Side-chain swaps in an antibody Fv against a Bacteroidales HU domain-containing protein

The starting design is an antibody Fv modelled on an HU domain-containing protein from Bacteroidales, with its light chain (LC) along a helical stretch and its heavy chain (HC) over the loop just before it. Every structure here is computed, and every effect comes from a predicted interface rather than a measurement.

Target: MSILYKTTRFADTFTGNKETNVRVQLLSWDTLDTKAFVEYLADKNNLSKGDTYKNLTMVLEGIEAVLKNGNILNLDDFGSFSLNGSFCKDKQPGENHRAESIEIKNVVFKAEKQLKKRIATAGFEKYNPERHNKRKY

Starting design: VH: EVQLVQSGAEVKKPGSSVKVSCKASGGTFSRKLLSWVRQAPGQGLEWMGVINLISGLANYAQKFQGRVTITADESTSTAYMELSSLRSEDTAVYYCARSKGSLFDLASWGQGTLVTVSS VL: NFMLTQPHSVSESPGKTVTISCTRSSNNIGSNYVQWYQQRPGSAPTTVIYEDNKRPSGVPDRFSGSIDSSSNSASLTISGLKTEDEADYYCQSSELSEFLAVFGGGTKLTVL

In silico complex, binder last:
């Protein structure tokens, strides 16, 4: 199965030239929710859905706990999870740097180069509505 | 709940094609999958294929691969099943059915469309 | 590429309990959800059990579903049988990696 994409031309704000300015957008066939992901994993691994859900929950709760303890989680050959913080905008007089003025801005995932390479081995195919009538998960 | 209303009964000759429609109304399920299921007289239920109503992607049971085409028109909330090269053994009631929560929990069924193939 | 095998028919008296089996030929039955449908003559099927053991609204609690990993089978159990339970019953499961669903052969329940 290939990753579908489409391309769009746009004008350069300095020259107005559309011929050299092309944007690519990767397309998604579907969005899996947790229920569908659990069934997918269980089916792929010949496991029960119950055991699979328990294992997935354990991993997700583990990621949360590692971050709550002030750590970065680096998963070999996959990527890392870390926190990005900021000041709460509505509560900031200029000298207030207390803990209650801090919020989590993002939980950040950074993929390793090898993960991106492995995903890219699926290959890319330009979307054609008349050809793309059949896909598998 | 989602209601599914199918097109009326059809009588067809061998070698021809049939196209059955299935129109959704009344509500929405979060799951966007619609299956086609048939039942020959006195026989069991036979799953034919499925379509994702948003992406338009379909998948078919191997038995029907090459003869069946499932499509959808999002603007009219209508799905279609077309079966070609009809034979007498294709005489059956054809149902459409929508999944609700899991991918294949067929929670809502159309009333069925009888297709009779006779010489 | 799998089959679901059901008994062709079962019978039991009103007030009693019946169990209809559904055996999967390959791969773990617990990996995919199992549904059970009831069909009366001339009518579309209706769901009596979904997601292994859940009942839709309006289905009485005397209908129950279960999974047995050791026999690789699912079961529909109907207690306190009533004459209106006389119908055909189909199990259904899937092979999600292939995006396929499969029905069992069906079981005719007679209430004598």
């Amino acid at each position: 199965m290939s990753i579908l994409y489409k391309t769009t031309r746009f004008a350069d704000t300095f020259t107005g030239n559309k011929e050299t300015n092309v944007r690519v957008q990767l397309l998604s066939w579907d969005t899996l929710d947790t229920k569908a992901f659990v069934e997918y994993l269980a089916d792929k691994n010949n496991l029960s859905k119950g055991d699979t859900y328990k294992n997935l929950t354990m991993v997700l709760e583990g990621i949360e706990a590692v971050l709550k303890n002030g750590n970065i989680l680096n998963l070999d050959d996959f990527g890392s999870f870390s926190l990005n913080g900021s000041f709460c905008k509505d509560k900031q007089p200029g000298e207030n740097h207390r803990a209650e003025s801090i919020e989590i801005k993002n939980v950040v995932f950074k993929a390793e180069k090898q993960l991106k390479k492995r995903i890219a081995t699926a290959g890319f195919e330009k979307y054609n509505p008349e050809r793309h009538n059949k896909r598998k998960y | 709940e989602v209601q599914l209303v199918q097109s009326g009964a059809e009588v067809k000759k061998p070698g021809s094609s049939v196209k059955v429609s299935c129109k959704a109304s009344g509500g929405t399920f979060s799951r966007k999958l619609l299956s086609w299921v048939r039942q020959a007289p006195g026989q069991g239920l036979e799953w034919m294929g499925v379509i994702n109503l948003i992406s338009g992607l379909a998948n078919y049971a191997q038995k029907f691969q090459g003869r069946v085409t499932i499509t959808a028109d999002e603007s009219t909330s209508t799905a279609y099943m077309e079966l070609s090269s009809l034979r007498s053994e294709d005489t059956a009631v054809y149902y459409c059915a929508r999944s609700k929560g899991s991918l294949f929990d067929l929670a809502s069924w159309g009333q069925g469309t009888l297709v009779t193939v006779s010489s | 590429n799998f089959m679901l095998t059901q008994p062709h028919s079962v019978s039991e008296s009103p007030g009693k309990t019946v169990t209809i089996s559904c055996t999967r030929s390959s791969n773990n039955i617990g990996s995919n959800y199992v549904q059970w449908y009831q069909q009366r003559p001339g009518s579309a099927p209706t769901t009596v059990i979904y997601e292994d053991n859940k009942r839709p609204s309006g289905v009485p609690d005397r209908f129950s579903g279960s999974i047995d990993s050791s026999s690789n089978s699912a079961s529909l159990t109907i207690s306190g049988l009533k004459t209106e339970d006389e119908a055909d019953y189909y199990c259904q499961s899937s092979e999600l990696s292939e995006f396929l669903a499969v029905f069992g052969g069906g079981t005719k329940l007679t209430v004598l």

Numbering is sequential along each chain. Binder residues carry HC or LC, and residues without a prefix belong to the target.

LC Tyr33 rests against the target's Lys35, Glu39 and Lys49, while LC Glu51 and LC Asp52 form salt bridges with those two lysines. LC Ser31 lies on Ala42, and LC Leu96 on Glu39 and Asp43. HC Ser55 and HC Leu57 cover Trp29, and HC Arg31 pairs with Asp33.

What happens to binding if we introduce LC G30D? Predicted binding increases. In CDR-L1, the aspartate keeps the glycine's backbone hydrogen bonds to Lys49 and adds packing against Ser48, which may steady the loop. The heavy chain also gains contacts with Trp29, Ala36 and Tyr127. This variant becomes the parent sequence.

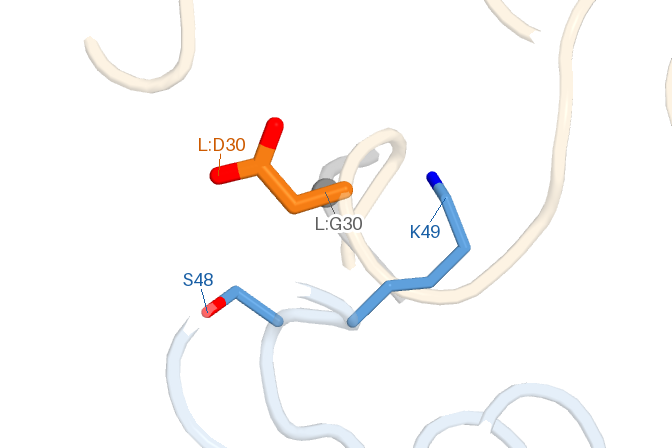
LC G30D beside Ser48 and Lys49, with the old residue in gray, the new one in orange and the target's residues in blue. Here and below, any dashes link polar atoms that lie close in one sampled model; a bond that most other predictions lack is treated as absent in the text.

Does HC A58S push affinity up or down? Neither, by the prediction. The CDR-H2 alanine only grazes Asn133 and Lys134, whereas serine hydrogen-bonds to the Asn133 backbone. A bond to a loop near the target's end may be worth little more than one to water. The swap is not kept.

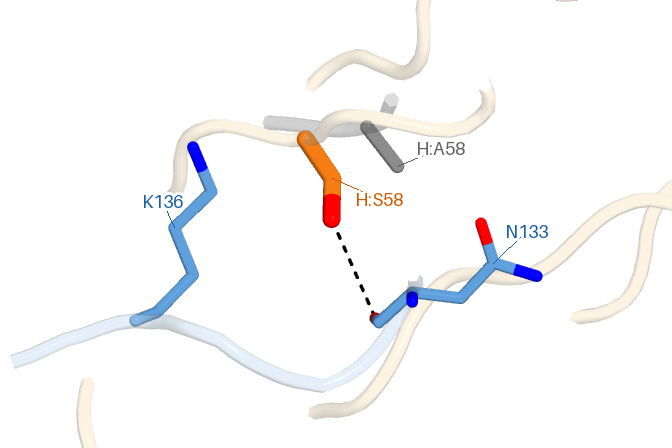
HC A58S with the target's Asn133 and Lys136.

Is LC E98Y affinity-enhancing, affinity-reducing or neutral? It is computed to be about neutral. The CDR-L3 glutamate lies against Lys136 and forms a salt bridge with it, while tyrosine finds no lasting partner. That bridge therefore seems dispensable. The parent sequence stays as it is.

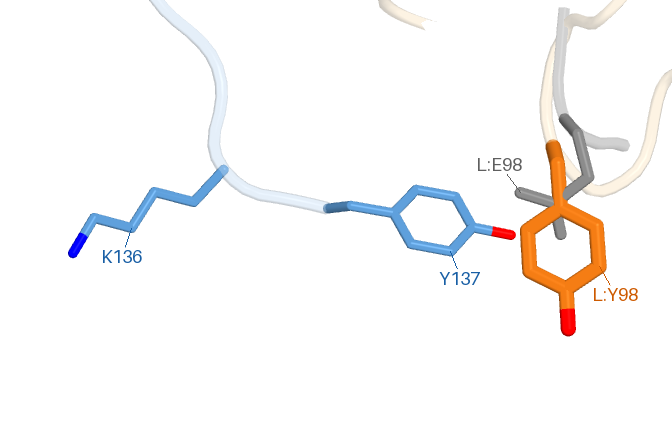
LC E98Y with the target's Lys136 and Tyr137.

Is the interaction likely to be reinforced by HC G101S with LC E95N? Yes, it is predicted to strengthen. In CDR-H3, serine turns the glycine's glancing contact with Lys35 into a hydrogen bond. LC position 95 hardly reaches Asp43 either way, though removing a negative charge near an aspartate may help. Neither swap is tested alone, and both are carried forward.

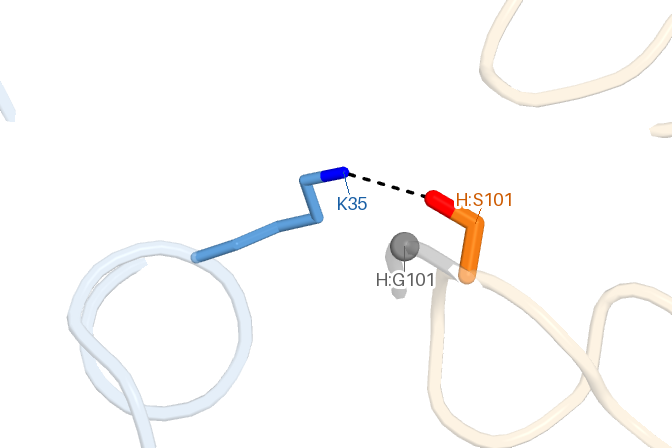
HC G101S with the target's Lys35.

What happens to binding in the LC F99R variant? It is expected to go up. The CDR-L3 phenylalanine has no stable contact, but arginine reaches Met1 and Trp29, plausibly because its long chain and flat, charged tip suit an aromatic ring. HC Leu33 and HC Ser55 also gain contacts with Trp29, and HC Asn52 bonds to Asp30. The swap joins the parent sequence.

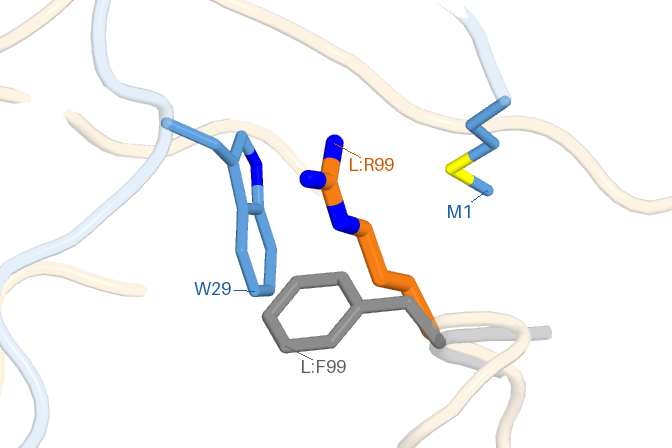
LC F99R with the target's Met1 and Trp29, the old binder laid onto the new pose.

If we make HC V50W, HC S55F and LC R99L, do we lose affinity? Yes, predicted affinity falls sharply. All three original residues border Trp29: HC Val50 brushes it, HC Ser55 bonds to its backbone, and LC Arg99 lies against it. Two bulky rings could crowd this site, but the variant cannot be placed reliably, so its contacts are unknown. None of the swaps is kept.

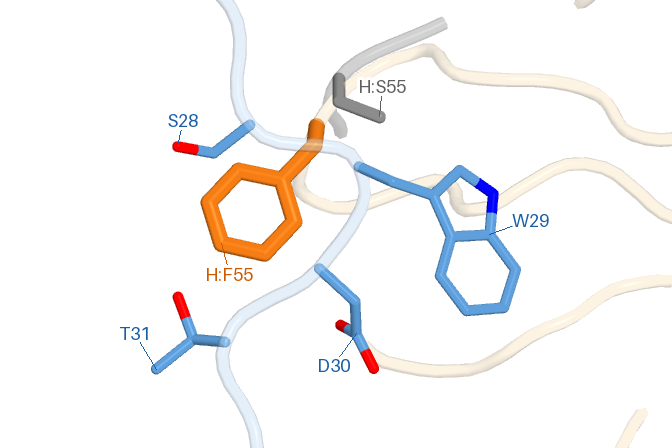
HC S55F laid onto the parent's pose, with the target's Ser28, Trp29, Asp30 and Thr31.

Suppose we introduce HC S55D, HC S102K and LC N27D: how does binding respond? Modelled binding decreases greatly. In the parent sequence, HC Ser55 holds Trp29, HC Ser102 skims Lys35 and Glu39, and LC Asn27 leans on Asn46. An aspartate near Asp30 or a lysine near Lys35 might be repelled, though without a trustworthy pose this is conjecture. The variant is set aside.

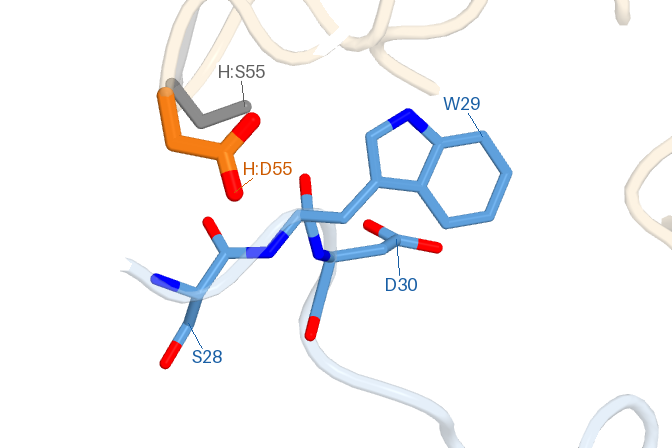
HC S55D laid onto the parent's pose, with the target's Ser28, Trp29 and Asp30.

Do LC E98I and LC R99E move affinity up or down? Down, in the prediction. LC position 98 gives up only a faint contact with Met1, whereas LC position 99 leaves Met1 and Trp29 for Tyr137. Since LC E98Y was tolerated, losing the arginine is the likelier cause, though it is not isolated here. Both swaps are dropped.

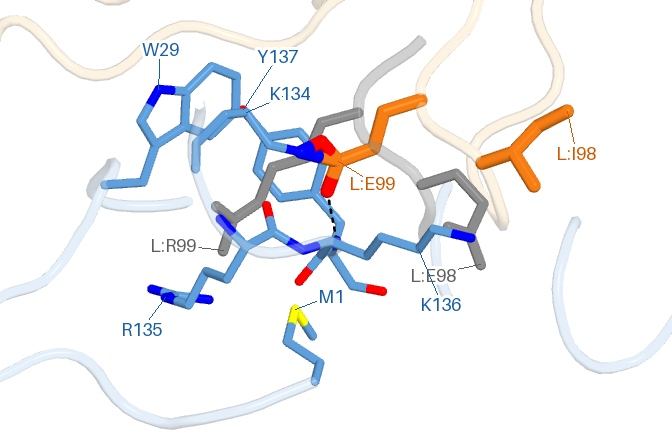
LC E98I and LC R99E with the target's Met1, Trp29 and Lys134 through Tyr137.

How should LC S31D with LC Y33F be classified? As strongly affinity-reducing, by computation. LC Ser31 hydrogen-bonds to the backbones of Ala42 and Leu47. Aspartate still packs there, but loses those bonds and brings its charge close to Asp43. LC Phe33 preserves the tyrosine's contacts, which suggests, without proving, that the aspartate is the costlier swap. The parent sequence is unchanged.

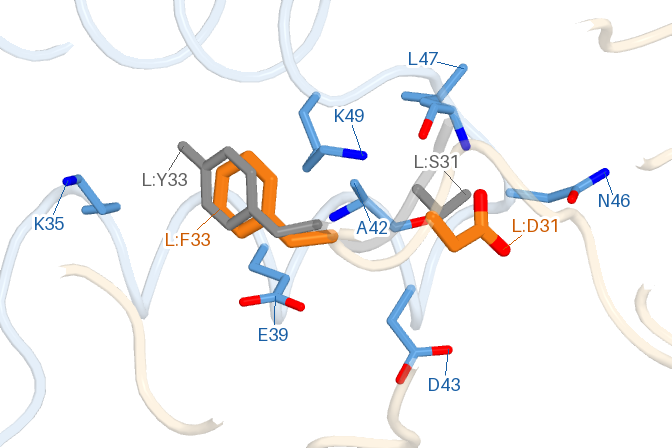
LC S31D and LC Y33F with target residues including Lys35, Glu39, Ala42, Asp43 and Leu47.

Is HC R31H likely to reinforce the interaction? No, it is predicted to undermine it. The CDR-H1 arginine forms a salt bridge with Asp33, while histidine, shorter and mostly uncharged, holds on to nothing. This single swap points to a real contribution from the bridge, and the arginine stays.

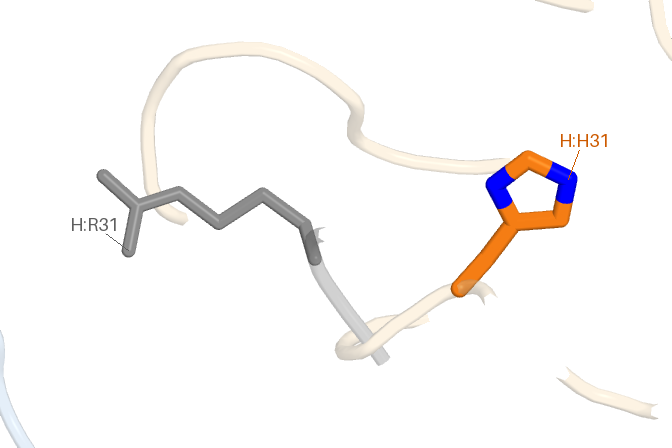
HC R31H, the old binder laid onto the new pose, with no target residue near enough to draw.

What becomes of binding in the LC N27H variant? It is expected to stay about level. Asparagine and histidine both rest against Asn46, so this CDR-L1 position appears to accept either polar side chain. Added contacts elsewhere, with Asn133 and Asp43, bring no clear benefit, and the swap is not adopted.

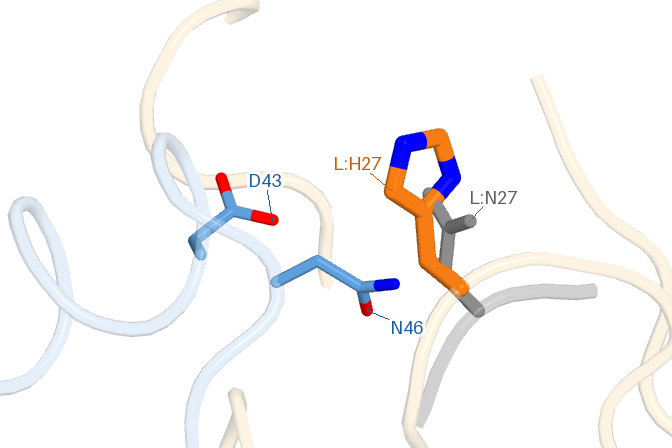
LC N27H with the target's Asp43 and Asn46.

Do we lose affinity by making HC F29S, LC R99K and LC L100F? Yes, computed affinity drops steeply. LC Lys99 still meets Trp29 but no longer Met1. The other two positions have no lasting target contact before or after, although changes there could reshape their loops. Despite some gains elsewhere, HC Arg31 lets go of Asp33 and HC Ser101 of Lys35. No one swap can be blamed, and all are discarded.

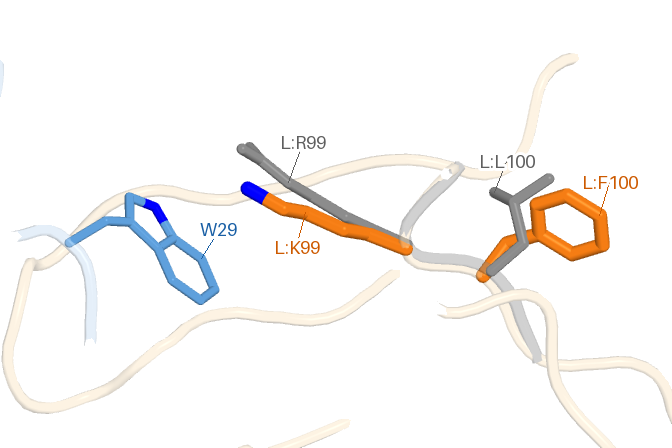
LC R99K and LC L100F with the target's Trp29, the old binder laid onto the new pose.

If HC R31K and HC L103I are introduced, what does binding do? Predicted binding decreases. HC Lys31 keeps the positive charge but not the bridge to Asp33, hinting that arginine's reach or shape matters. HC Ile103 retains the leucine's contact with Ala36 and adds Lys35. Elsewhere, the heavy chain gains bonds to Asp30 but loses some contacts with Trp29, so the cause may be shared. Neither swap is kept.

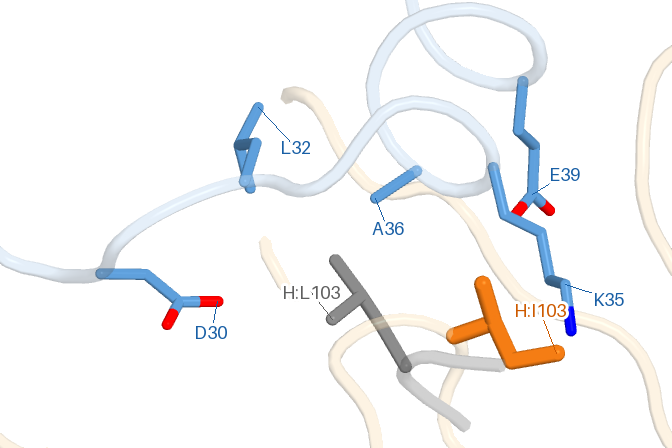
HC L103I with the target's Asp30, Leu32, Lys35, Ala36 and Glu39.

Which way do LC D52N, LC N95L and LC L96V push affinity? Up, according to the prediction. LC Leu95 packs against Asp43, which the asparagine scarcely reached, and LC Val96 keeps its predecessor's contacts with Glu39, Tyr40 and Asp43. LC Ser31, LC Asn32 and LC Ser97 also gain contacts with Asp43. This closer fit may outweigh the salt bridge to Lys49 that LC Asn52 gives up. All three swaps enter the parent sequence and share the credit.

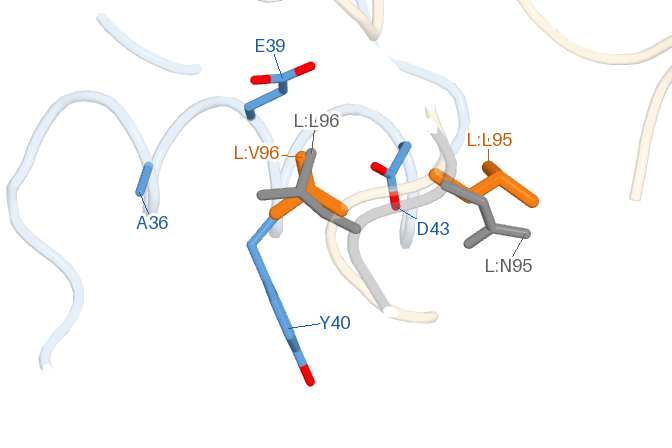
LC N95L and LC L96V with the target's Ala36, Glu39, Tyr40 and Asp43.

Does HC L33W with LC Y33E count as enhancing, reducing or neutral? It is modelled as strongly affinity-reducing. LC Glu33 forms salt bridges with Lys35 and Lys49, but loses much of the tyrosine's packing and sits near the like-charged Glu39. HC Trp33 merely grazes Asp30, whereas leucine lay on Trp29. The binder shifts, parting HC Arg31 from Asp33 and HC Asn52 from Trp29. Either swap could be responsible, and neither is retained.

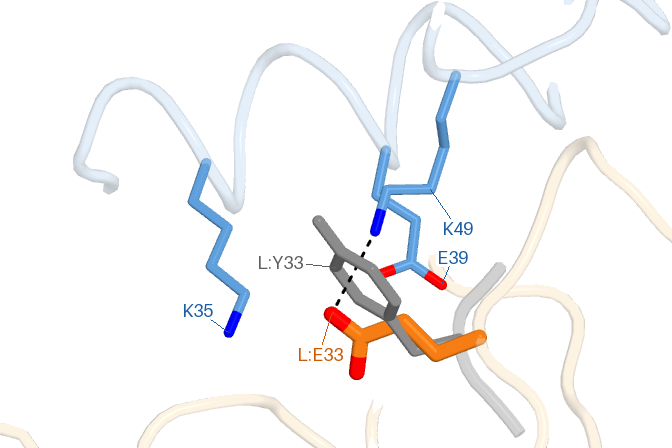
LC Y33E with the target's Lys35, Glu39 and Lys49.

The best design overall carries HC G101S together with LC G30D, D52N, E95L, L96V and F99R. It is predicted to bind far better than the start, and its interface is modelled with confidence.

Final design: VH: EVQLVQSGAEVKKPGSSVKVSCKASGGTFSRKLLSWVRQAPGQGLEWMGVINLISGLANYAQKFQGRVTITADESTSTAYMELSSLRSEDTAVYYCARSKSSLFDLASWGQGTLVTVSS VL: NFMLTQPHSVSESPGKTVTISCTRSSNNIDSNYVQWYQQRPGSAPTTVIYENNKRPSGVPDRFSGSIDSSSNSASLTISGLKTEDEADYYCQSSLVSERLAVFGGGTKLTVL

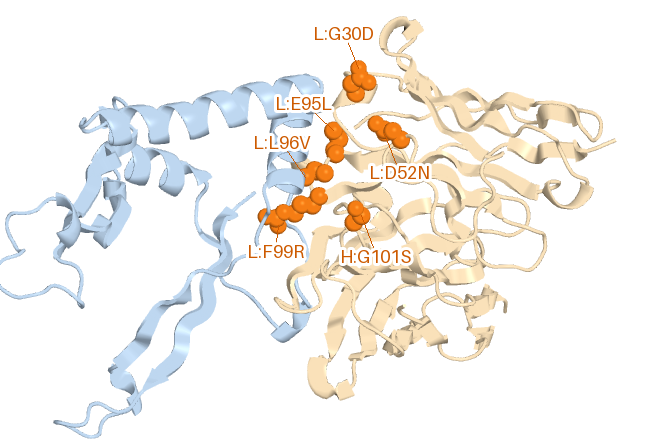
The final complex, with the target in pale blue, the binder in pale orange and the side chains that differ from the start as orange spheres.

Along the target's helical stretch, the predictions favor an aromatic ring at LC 33 across Lys35, Glu39 and Lys49, and a small, neutral hydrogen-bond donor at LC 31. They prefer aspartate to glycine at LC 30, beside Ser48. Aliphatic side chains at LC 95 and 96 around Asp43, and serine at HC 101 facing Lys35, also fare well, though that evidence comes from combined swaps.

On the neighboring loop, they favor arginine at HC 31 for Asp33 and arginine at LC 99 for Met1 and Trp29, with HC Leu33, HC Asn52, HC Ser55 and HC Leu57 enclosing that tryptophan. They argue against replacing either arginine and, less directly, against bulky HC rings around Trp29 or acidic side chains beside Glu39 and Asp43. An extra hydrogen bond or salt bridge does not by itself ensure better predicted binding, especially when it costs existing packing.